Interviewer: Which surface of the target does this antibody Fv cover?

Designer: The target is a SagB family peptide dehydrogenase, and the Fv lies across some of its strands, an adjoining loop and two helical stretches, where charged and hydrophobic side chains mix. Every structure and outcome here comes from computation, with nothing measured in an assay.

Interviewer: The target sequence is: MDWAIVWGDSLEMYVVALHCSMSSGLYHYQVRDNALECLRQGDCTQLLLEMIQAEPYVDLASSSVVLFITGCIECQMIKYGGRAYRFMQNEVGSVTQMATLIAEALELGSCILGGYNDDGLNDFLQVDGVFESVQSVMVVGKER

The starting Fv is: VH: EVQLVESGGGLIQPGGSLRLSCAASGLTLRNNWMSWVRQAPGKGLEWVSVLIFRDRANYAGSVKGRFTISRDNSKNTLYLQMNSLRAEDTAVYYCARLGMTNEFDVWGQGTTVTVSS VL: DIQMTQSPSSLSASVGDRVTITCRASQSIGSRLNWYQQKPGKAPKLLIYAASTLQSGVPSRFSGSGSGTDFTLTISSLQPEDFATYYCQQYDYLGRSTFGPGTKVDIK

A model of the two together, with the target as the first chain:
């Protein structure tokens, strides 16, 4: 199945590169081109540590990347009406699970994070928290 | 080496308009958040505006509606268009780069704007 | 809008003195505070970011501490080149900032 078909048109993925071969910074995944657009260059480690309250067993600062999946509830409302919330959660779950399976296939560790500053992350990603908001945060690392 | 060089300052009458420029070298404006910060004679620092990714901008309340921050990526140059200038806009204007914790880690030498009748 | 104050507004001290400058925010800003030094006729220079992290190339006699609403810049042993005005800066994640009014340090 084409990866572009798996992505709902109301979901976006943002990637923070911390410790990997590409330059440190914030990127937006462009599904159509299967490419990353650099949005902001720089070391995001300190900022992520301020916004994300990872469990003690998660070493956020030494992670390779952090993935953010955002969703557009109004786009889902236009398409699905009153069932929009359920469809968005299903799409987020499917994309997150696929990312977990891909990480495992690449012999990487991954962890979904539940403790973070929603408003801080939405501001960092420049999403309004109403039309588009962070739905899932995932850490990926090489050696766990 | 990263350098920021401001230009376009000068003497202007109240109500006038002026455009400041900030030429960048050693960094790509497209991938960086950039800001204007000003300092009135004998006064402290005042944040004016920031240009962030996707060409979004934020402004201090004192300049919102009158000033516009922008960039030209092909010239690697940041701009501040200042309209409806007032005497209280008299200041040295710095452009600066924001690091990821929004620290101003690179500054230009400043350009002076004087708004006087 | 977040208001920033600094204490003292000015001070005089001798070479070798320990100097403490405080900055207070009108509401909690976590550790989202930076410190700058500015010498007359020059652009400001970043000293400390994220409340306590020393910028590269800044002497170790400078240190920052605090979180929430109260922050401190300390110069452990004042040097002649430390004659300057010091500013704190709060920031948010939208790139907006507010500076404190500044603290002028004069050498006796």
């Amino acid at each position: 199945m084409d990866w572009a078909i798996v992505w709902g048109d109301s979901l976006e993925m943002y990637v923070v590169a911390l410790h990997c071969s590409m330059s440190s910074g914030l990127y937006h995944y462009q599904v159509r081109d299967n490419a990353l657009e650099c949005l902001r260059q720089g070391d995001c480690t300190q900022l992520l540590l301020e916004m994300i309250q990872a469990e003690p067993y998660v070493d956020l600062a030494s992670s390779s990347v952090v993935l953010f999946i955002t969703g557009c509830i109004e786009c889902q409302m236009i398409k699905y009406g009153g069932r929009a919330y359920r469809f968005m959660q299903n799409e987020v779950g499917s994309v997150t699970q696929m990312a977990t399976l891909i990480a495992e296939a690449l012999e990487l560790g991954s962890c979904i994070l539940g403790g973070y500053n929603d408003d801080g992350l939405n501001d960092f990603l420049q999403v309004d928290g109403v039309f588009e908001s962070v739905q899932s945060v995932m850490v990926v690392g090489k050696e766990r | 080496e990263v350098q920021l060089v401001e230009s376009g300052g000068g003497l202007i009458q109240p109500g006038g308009s002026l455009r400041l420029s900030c030429a960048a070298s050693g960094l790509t404006l497209r991938n960086n958040w950039m800001s204007w910060v000003r300092q009135a004679p004998g006064k402290g620092l005042e944040w004016v505006s920031v240009l962030i990714f996707r060409d979004r901008a934020n402004y201090a309340g004192s300049v919102k509606g009158r000033f516009t921050i922008s960039r030209d990526n092909s010239k690697n140059t940041l701009y501040l268009q200042m309209n409806s200038l007032r005497a209280e806009d008299t200041a040295v204007y710095y452009c600066a780069r924001l690091g990821m914790t929004n620290e101003f880690d690179v500054w230009g030498q400043g350009t002076t704007v004087t708004v006087s009748s | 809008d977040i208001q920033m104050t600094q204490s003292p507004s000015s001070l005089s001290a001798s070479v070798g003195d320990r100097v403490t400058i405080t900055c207070r925010a009108s509401q909690s800003i976590g550790s989202r505070l930076n410190w700058y030094q500015q010498k007359p006729g020059k652009a400001p220079k970043l000293l400390i970011y994220a409340a306590s992290t020393l910028q590269s190339g800044v002497p170790s006699r400078f240190s920052g501490s605090g979180s929430g609403t109260d922050f401190t810049l300390t110069i452990s042993s004042l040097q002649p080149e430390d004659f300057a005005t010091y500013y704190c800066q709060q920031y948010d994640y939208l790139g907006r900032s507010t500076f404190g009014p500044g603290t002028k340090v004069d050498i006796k």

Numbering runs sequentially along each chain, with no antibody scheme. Residues marked heavy or light are the binder's, and the rest are the target's. What happens with heavy E103S?

Designer: Heavy E103, in CDR-H3, has no lasting contact with the target. The mutant comes out ahead in the prediction and becomes the baseline. Serine makes no lasting contact either, but heavy N32 gains a hydrogen bond to Q41, the heavy L98 backbone gains one to R40, and heavy M100 reaches G25, while heavy T101 leaves Q46. The benefit seems indirect: removing the charge may let the loop settle differently.

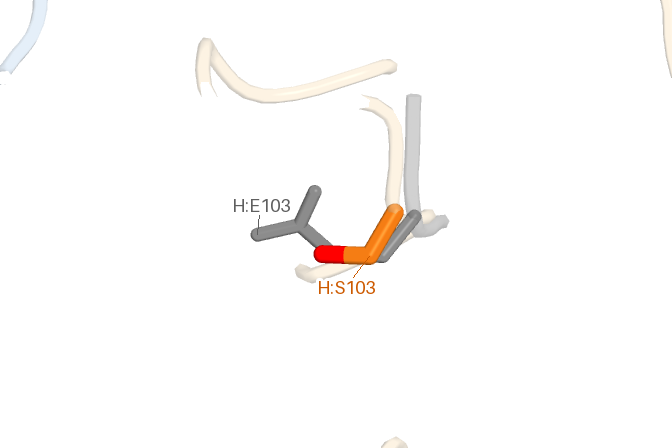
Heavy E103S is shown with the old side chain gray and the new one orange, while target residues, blue in close-ups, are too distant to appear. In every panel, a dashed line is a polar contact in that particular model; the discussion ignores those that don't recur across predictions.

Interviewer: What about light Y93N?

Designer: Light Y93, in CDR-L3, rests against the target's L47, M51, G120 and D123 and hydrogen-bonds to E50. This mutant ranks far below the baseline. The model cannot place it with confidence, so there are no new contacts to read. Asparagine is probably too short and polar to bridge the two helices as tyrosine does.

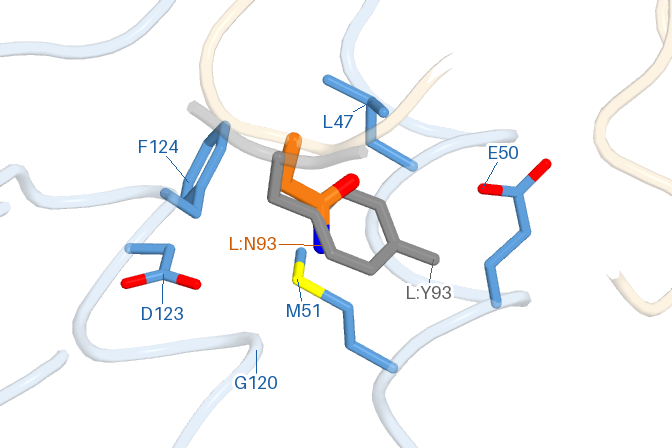
Light Y93N is shown with target L47, E50, M51, G120, D123 and F124.

Interviewer: And heavy W33Y, in CDR-H1?

Designer: The tryptophan lies against the target's R40. By the model, the mutant is far less likely to bind, so the baseline stands. No reliable pose emerges. Aromatic rings pair well with arginine's flat, charged end, and in these particular surroundings the smaller ring may give too little support.

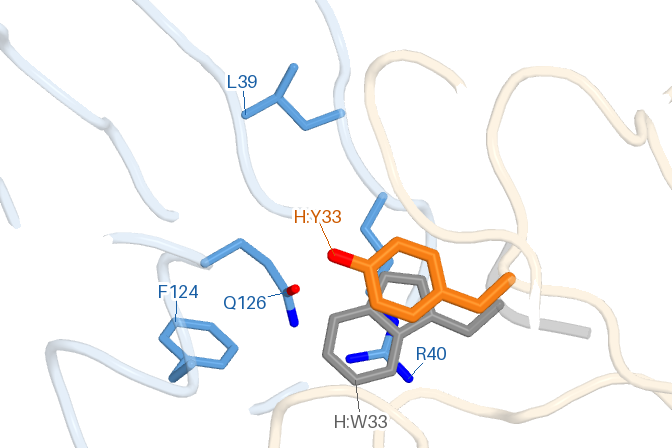
Heavy W33Y appears beside target L39, R40, F124 and Q126.

Interviewer: How does heavy L98Q fare?

Designer: Heavy L98, in CDR-H3, hydrogen-bonds to R40 through its backbone. The mutant scores about level with the baseline and is not adopted. Glutamine keeps that bond, and heavy R54 picks up contact with H28 and L39. A backbone interaction can plausibly survive a change of side chain.

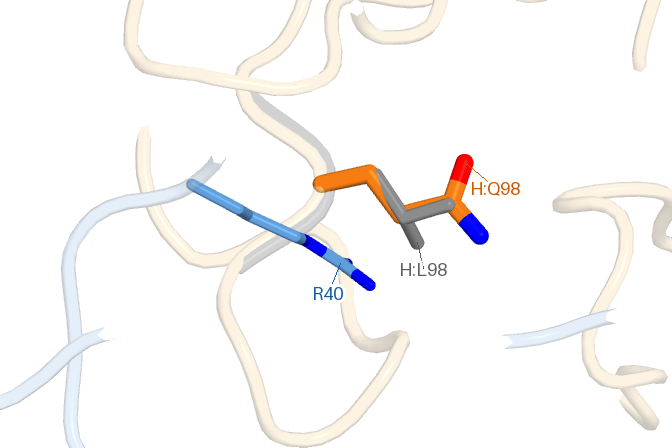
Heavy L98Q is drawn with target R40.

Interviewer: What does light Y93H do?

Designer: It replaces the tyrosine that spans the target's helices and bonds to E50. The mutant is predicted to bind much more weakly. Histidine only grazes L47, G120, D123 and Q126, the E50 bond is gone, and heavy R54 loses a hydrogen bond to H28. Together with the asparagine result, this suggests that the site needs tyrosine's larger ring, its hydroxyl, or both.

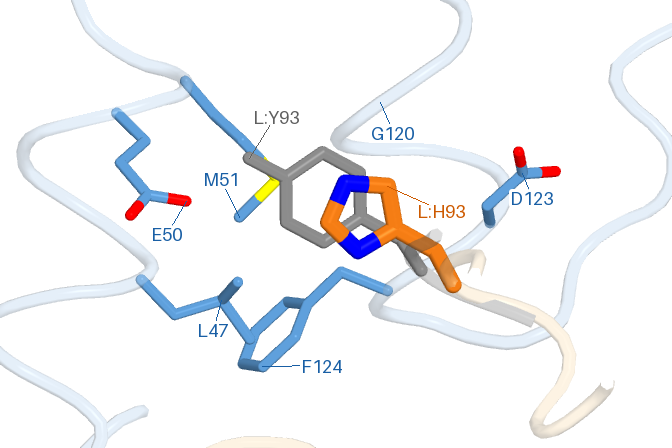
Light Y93H is shown among target L47, E50, M51, G120, D123 and F124.

Interviewer: Suppose light A50P and light L94Y come together?

Designer: Light A50, in CDR-L2, touches Q46, and light L94, in CDR-L3, touches D123. The pair comes out far behind in the prediction. Yet proline still meets Q46, and tyrosine keeps the D123 contact and adds a hydrogen bond to it, so the contacts don't explain the drop. Proline's rigidity or tyrosine's bulk could disturb a loop, but neither mutation can be singled out.

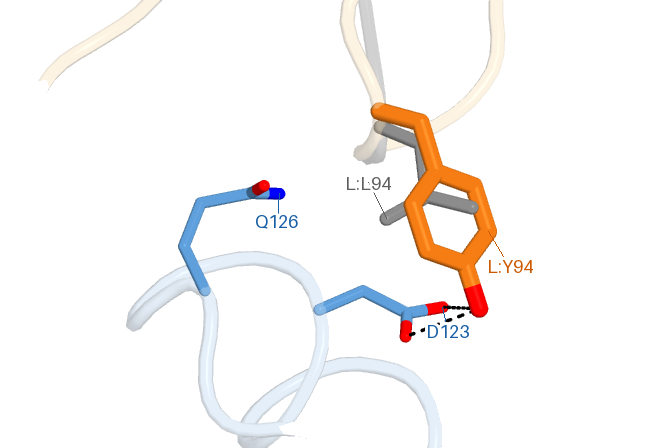
Light L94Y is drawn with target D123 and Q126.

Interviewer: And light Y91P?

Designer: In the baseline, this CDR-L3 tyrosine hydrogen-bonds to E50. The mutant ranks lower. Proline has no persistent contact with the target, and the heavy chain loses some too: heavy N32 with Q41, heavy M100 with G25, and heavy N102 with L47. Losing the bond to E50 probably matters, and proline may also reshape a loop that sits beside CDR-H3.

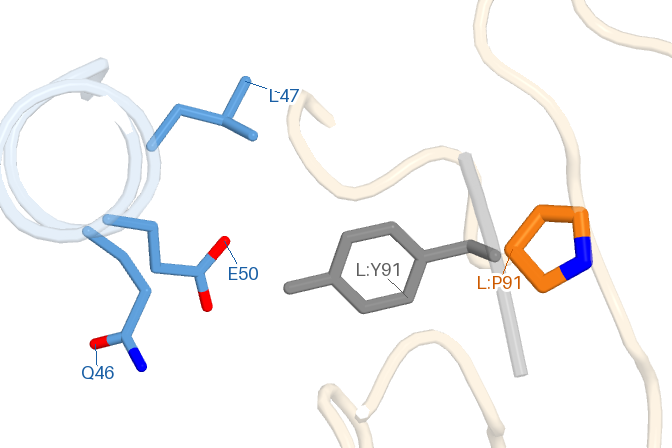
Light Y91P appears with target Q46, L47 and E50.

Interviewer: What comes of heavy M100T?

Designer: This CDR-H3 methionine spreads over the target's G25, L26, R40, G42, D43, C44 and F124. The mutant scores above the baseline and takes its place. Threonine covers less, touching R40, G42 and C44, but it hydrogen-bonds to the backbone of D43. Heavy R54 also settles against H28, while heavy N32 loses its bond to Q41. A short polar side chain may suit the backbone of this target loop better than a long, flexible one.

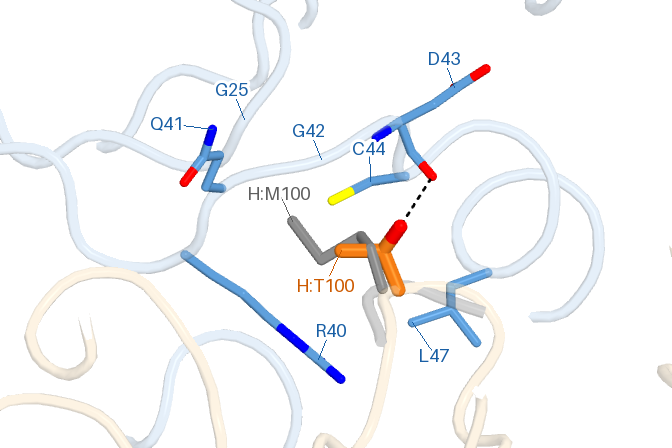
Heavy M100T is shown with target G25, R40 through C44, and L47.

Interviewer: What if heavy W33Y and heavy L98Q are combined on that baseline?

Designer: Both old residues meet R40, the tryptophan with its side chain and the leucine through a backbone hydrogen bond. The double mutant is predicted to bind more tightly, and both mutations carry forward. Tyrosine lies against R40, glutamine only brushes it, and heavy R56 no longer rests against Q126, none of which explains the gain. Separately, heavy W33Y is very costly and heavy L98Q neutral, but those mutants lack heavy T100. The tyrosine may therefore depend on the glutamine, the threonine, or both.

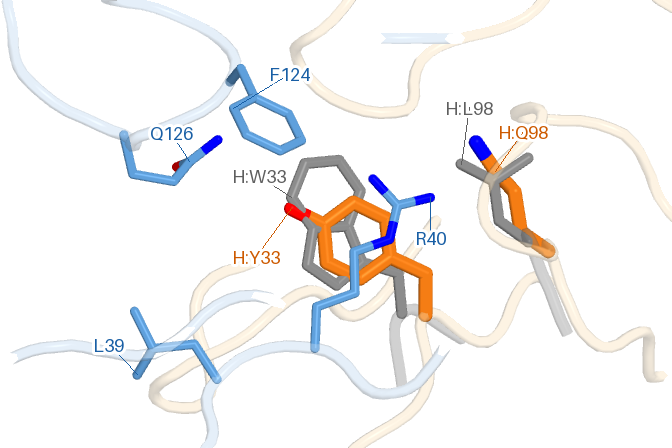
Heavy W33Y and heavy L98Q are drawn with target L39, R40, F124 and Q126.

Interviewer: How about heavy I52D, in CDR-H2?

Designer: The isoleucine sits against the target's Q126. The model rates this mutant less likely to bind. Aspartate keeps the contact and adds a hydrogen bond, and heavy N31 and N32 gain contacts around L39 and Q41. However, heavy R54 loses its salt bridge with E37, its bond to H28 and its contact with L39. The new negative charge may draw that nearby arginine away from the target.

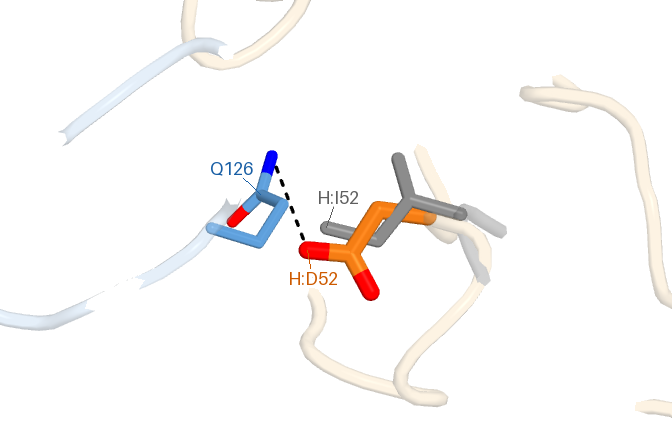
Heavy I52D appears next to target Q126.

Interviewer: And heavy G99F with heavy T100Q?

Designer: The heavy G99 backbone bonds to R40, while heavy T100 fits against R40 and G42 through C44 and bonds to the D43 backbone. This mutant falls behind in the prediction. Phenylalanine touches Q41 and G42, and glutamine touches G42 and D43, but both hydrogen bonds vanish. Heavy R54 trades E37 and L39 for Y14, heavy N32 bonds to Q41, and light Y91 loses its packing against E50. Larger residues may spoil the close fit between the loops, though their separate effects are unknown.

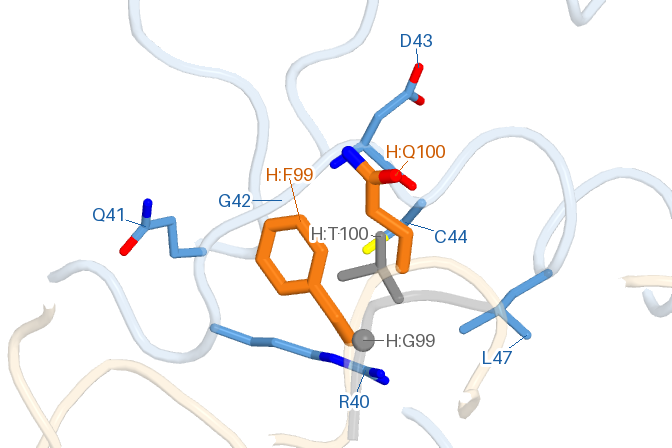
Heavy G99F and heavy T100Q are shown with target R40 through C44 and L47.

Interviewer: What does heavy Y33R give?

Designer: The tyrosine it replaces leans on R40. The mutant scores far below the baseline, and the model finds no dependable pose. A likely reason is that a positive charge now faces the target's arginine where an aromatic ring had been.

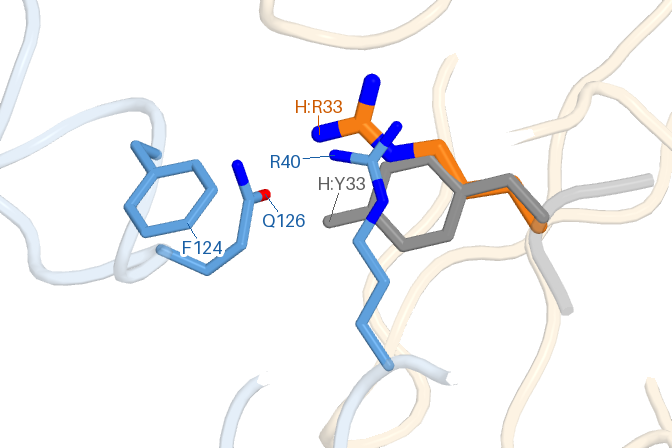
Heavy Y33R is drawn with target R40, F124 and Q126.

Interviewer: What about heavy Y33D together with heavy T100L?

Designer: Again the tyrosine starts against R40, and the threonine against the target loop, bonded to the D43 backbone. The pair ranks far lower. Aspartate forms a salt bridge with R40, and leucine touches R40, Q41, G42 and C44 without the D43 bond. Heavy N31 and N32 gain contact with Q41, and heavy F53 with R40, but heavy R54 lets go of H28, E37 and L39. The salt bridge apparently cannot offset the combined losses, and either mutation could be responsible.

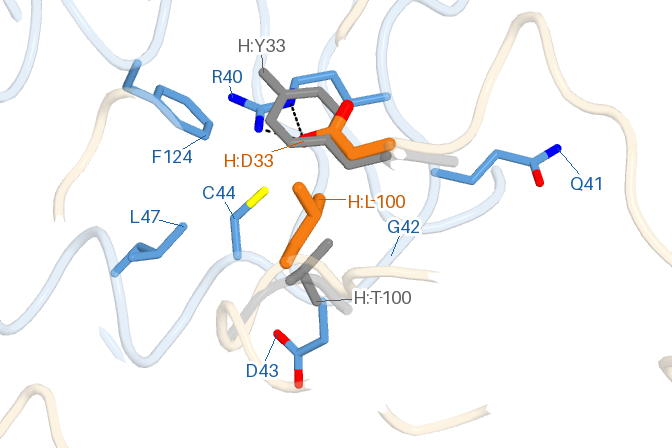
Heavy Y33D and heavy T100L appear with target R40 through C44, L47 and F124.

Interviewer: How does heavy R56K compare?

Designer: Heavy R56, in CDR-H2, hydrogen-bonds to the backbone of Q126. The prediction is essentially unchanged, and arginine stays. Lysine hardly reaches Q126, which suggests that this bond contributes little.

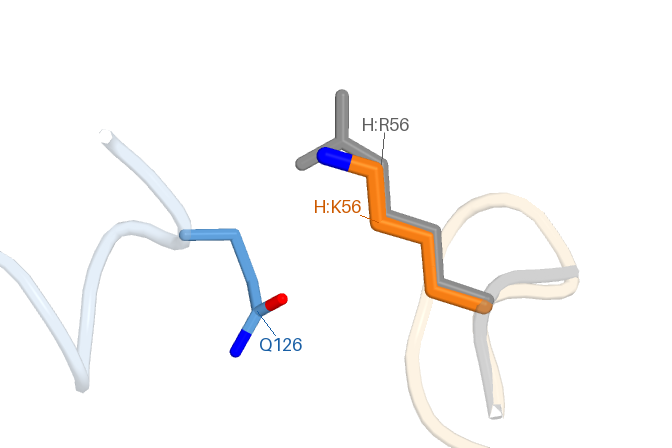
Heavy R56K is shown beside target Q126.

Interviewer: And heavy N102H?

Designer: This CDR-H3 asparagine bonds to R40 and touches L47. The mutant is predicted to bind more weakly. Histidine keeps both interactions, heavy N32 gains a bond to Q41, and light Y91 loses its packing against E50. The contacts offer only a partial explanation: the ring may crowd the neighbouring light chain.

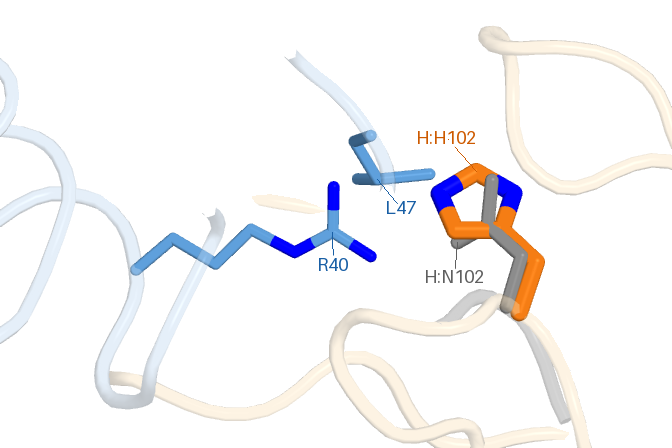
Heavy N102H is drawn with target R40 and L47.

Interviewer: Which design ranks highest overall?

Designer: The one carrying heavy W33Y, L98Q, M100T and E103S, with the light chain unchanged. It ranks far above the start, and its predicted interface is moderately confident.

Its sequence is: VH: EVQLVESGGGLIQPGGSLRLSCAASGLTLRNNYMSWVRQAPGKGLEWVSVLIFRDRANYAGSVKGRFTISRDNSKNTLYLQMNSLRAEDTAVYYCARQGTTNSFDVWGQGTTVTVSS VL: DIQMTQSPSSLSASVGDRVTITCRASQSIGSRLNWYQQKPGKAPKLLIYAASTLQSGVPSRFSGSGSGTDFTLTISSLQPEDFATYYCQQYDYLGRSTFGPGTKVDIK

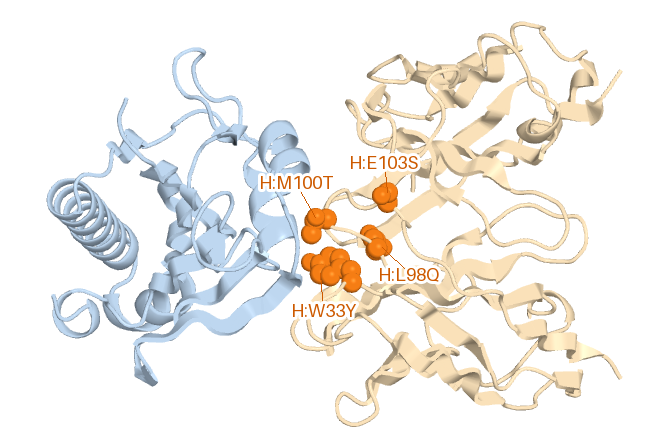
The whole final complex is shown with the target pale blue, the binder pale orange and the side chains that differ from the start as orange spheres.

Interviewer: So what does this target want from a binder?

Designer: The predictions favor surrounding the target's R40 with an aromatic ring at heavy 33 and compact hydrogen-bonding residues in CDR-H3: heavy G99, heavy N102, and heavy T100, which also bonds to the D43 backbone. Tyrosine at heavy 33 is favored only in the company of heavy Q98 and T100, and serine is preferred to glutamate at heavy 103.

On the helices, they favor tyrosines at light 91 and 93, both bonding to E50, with light Y93 also covering L47 and M51. In CDR-H2, the best model keeps hydrophobic heavy I52 against Q126, heavy F53 against L26, L39 and L125, and heavy R54 paired with E37, although no mutant tests those last two directly. Heavy 56 accepts lysine as well as arginine.

They disfavor smaller polar residues at light 93, proline at light 91, aspartate at heavy 52, arginine at heavy 33 and histidine at heavy 102. With less certainty about the cause, they also disfavor aspartate at heavy 33, extra bulk at heavy 99 and 100, and light A50P paired with light L94Y. In these models, an added hydrogen bond or salt bridge is no guarantee of a gain, especially when existing contacts give way.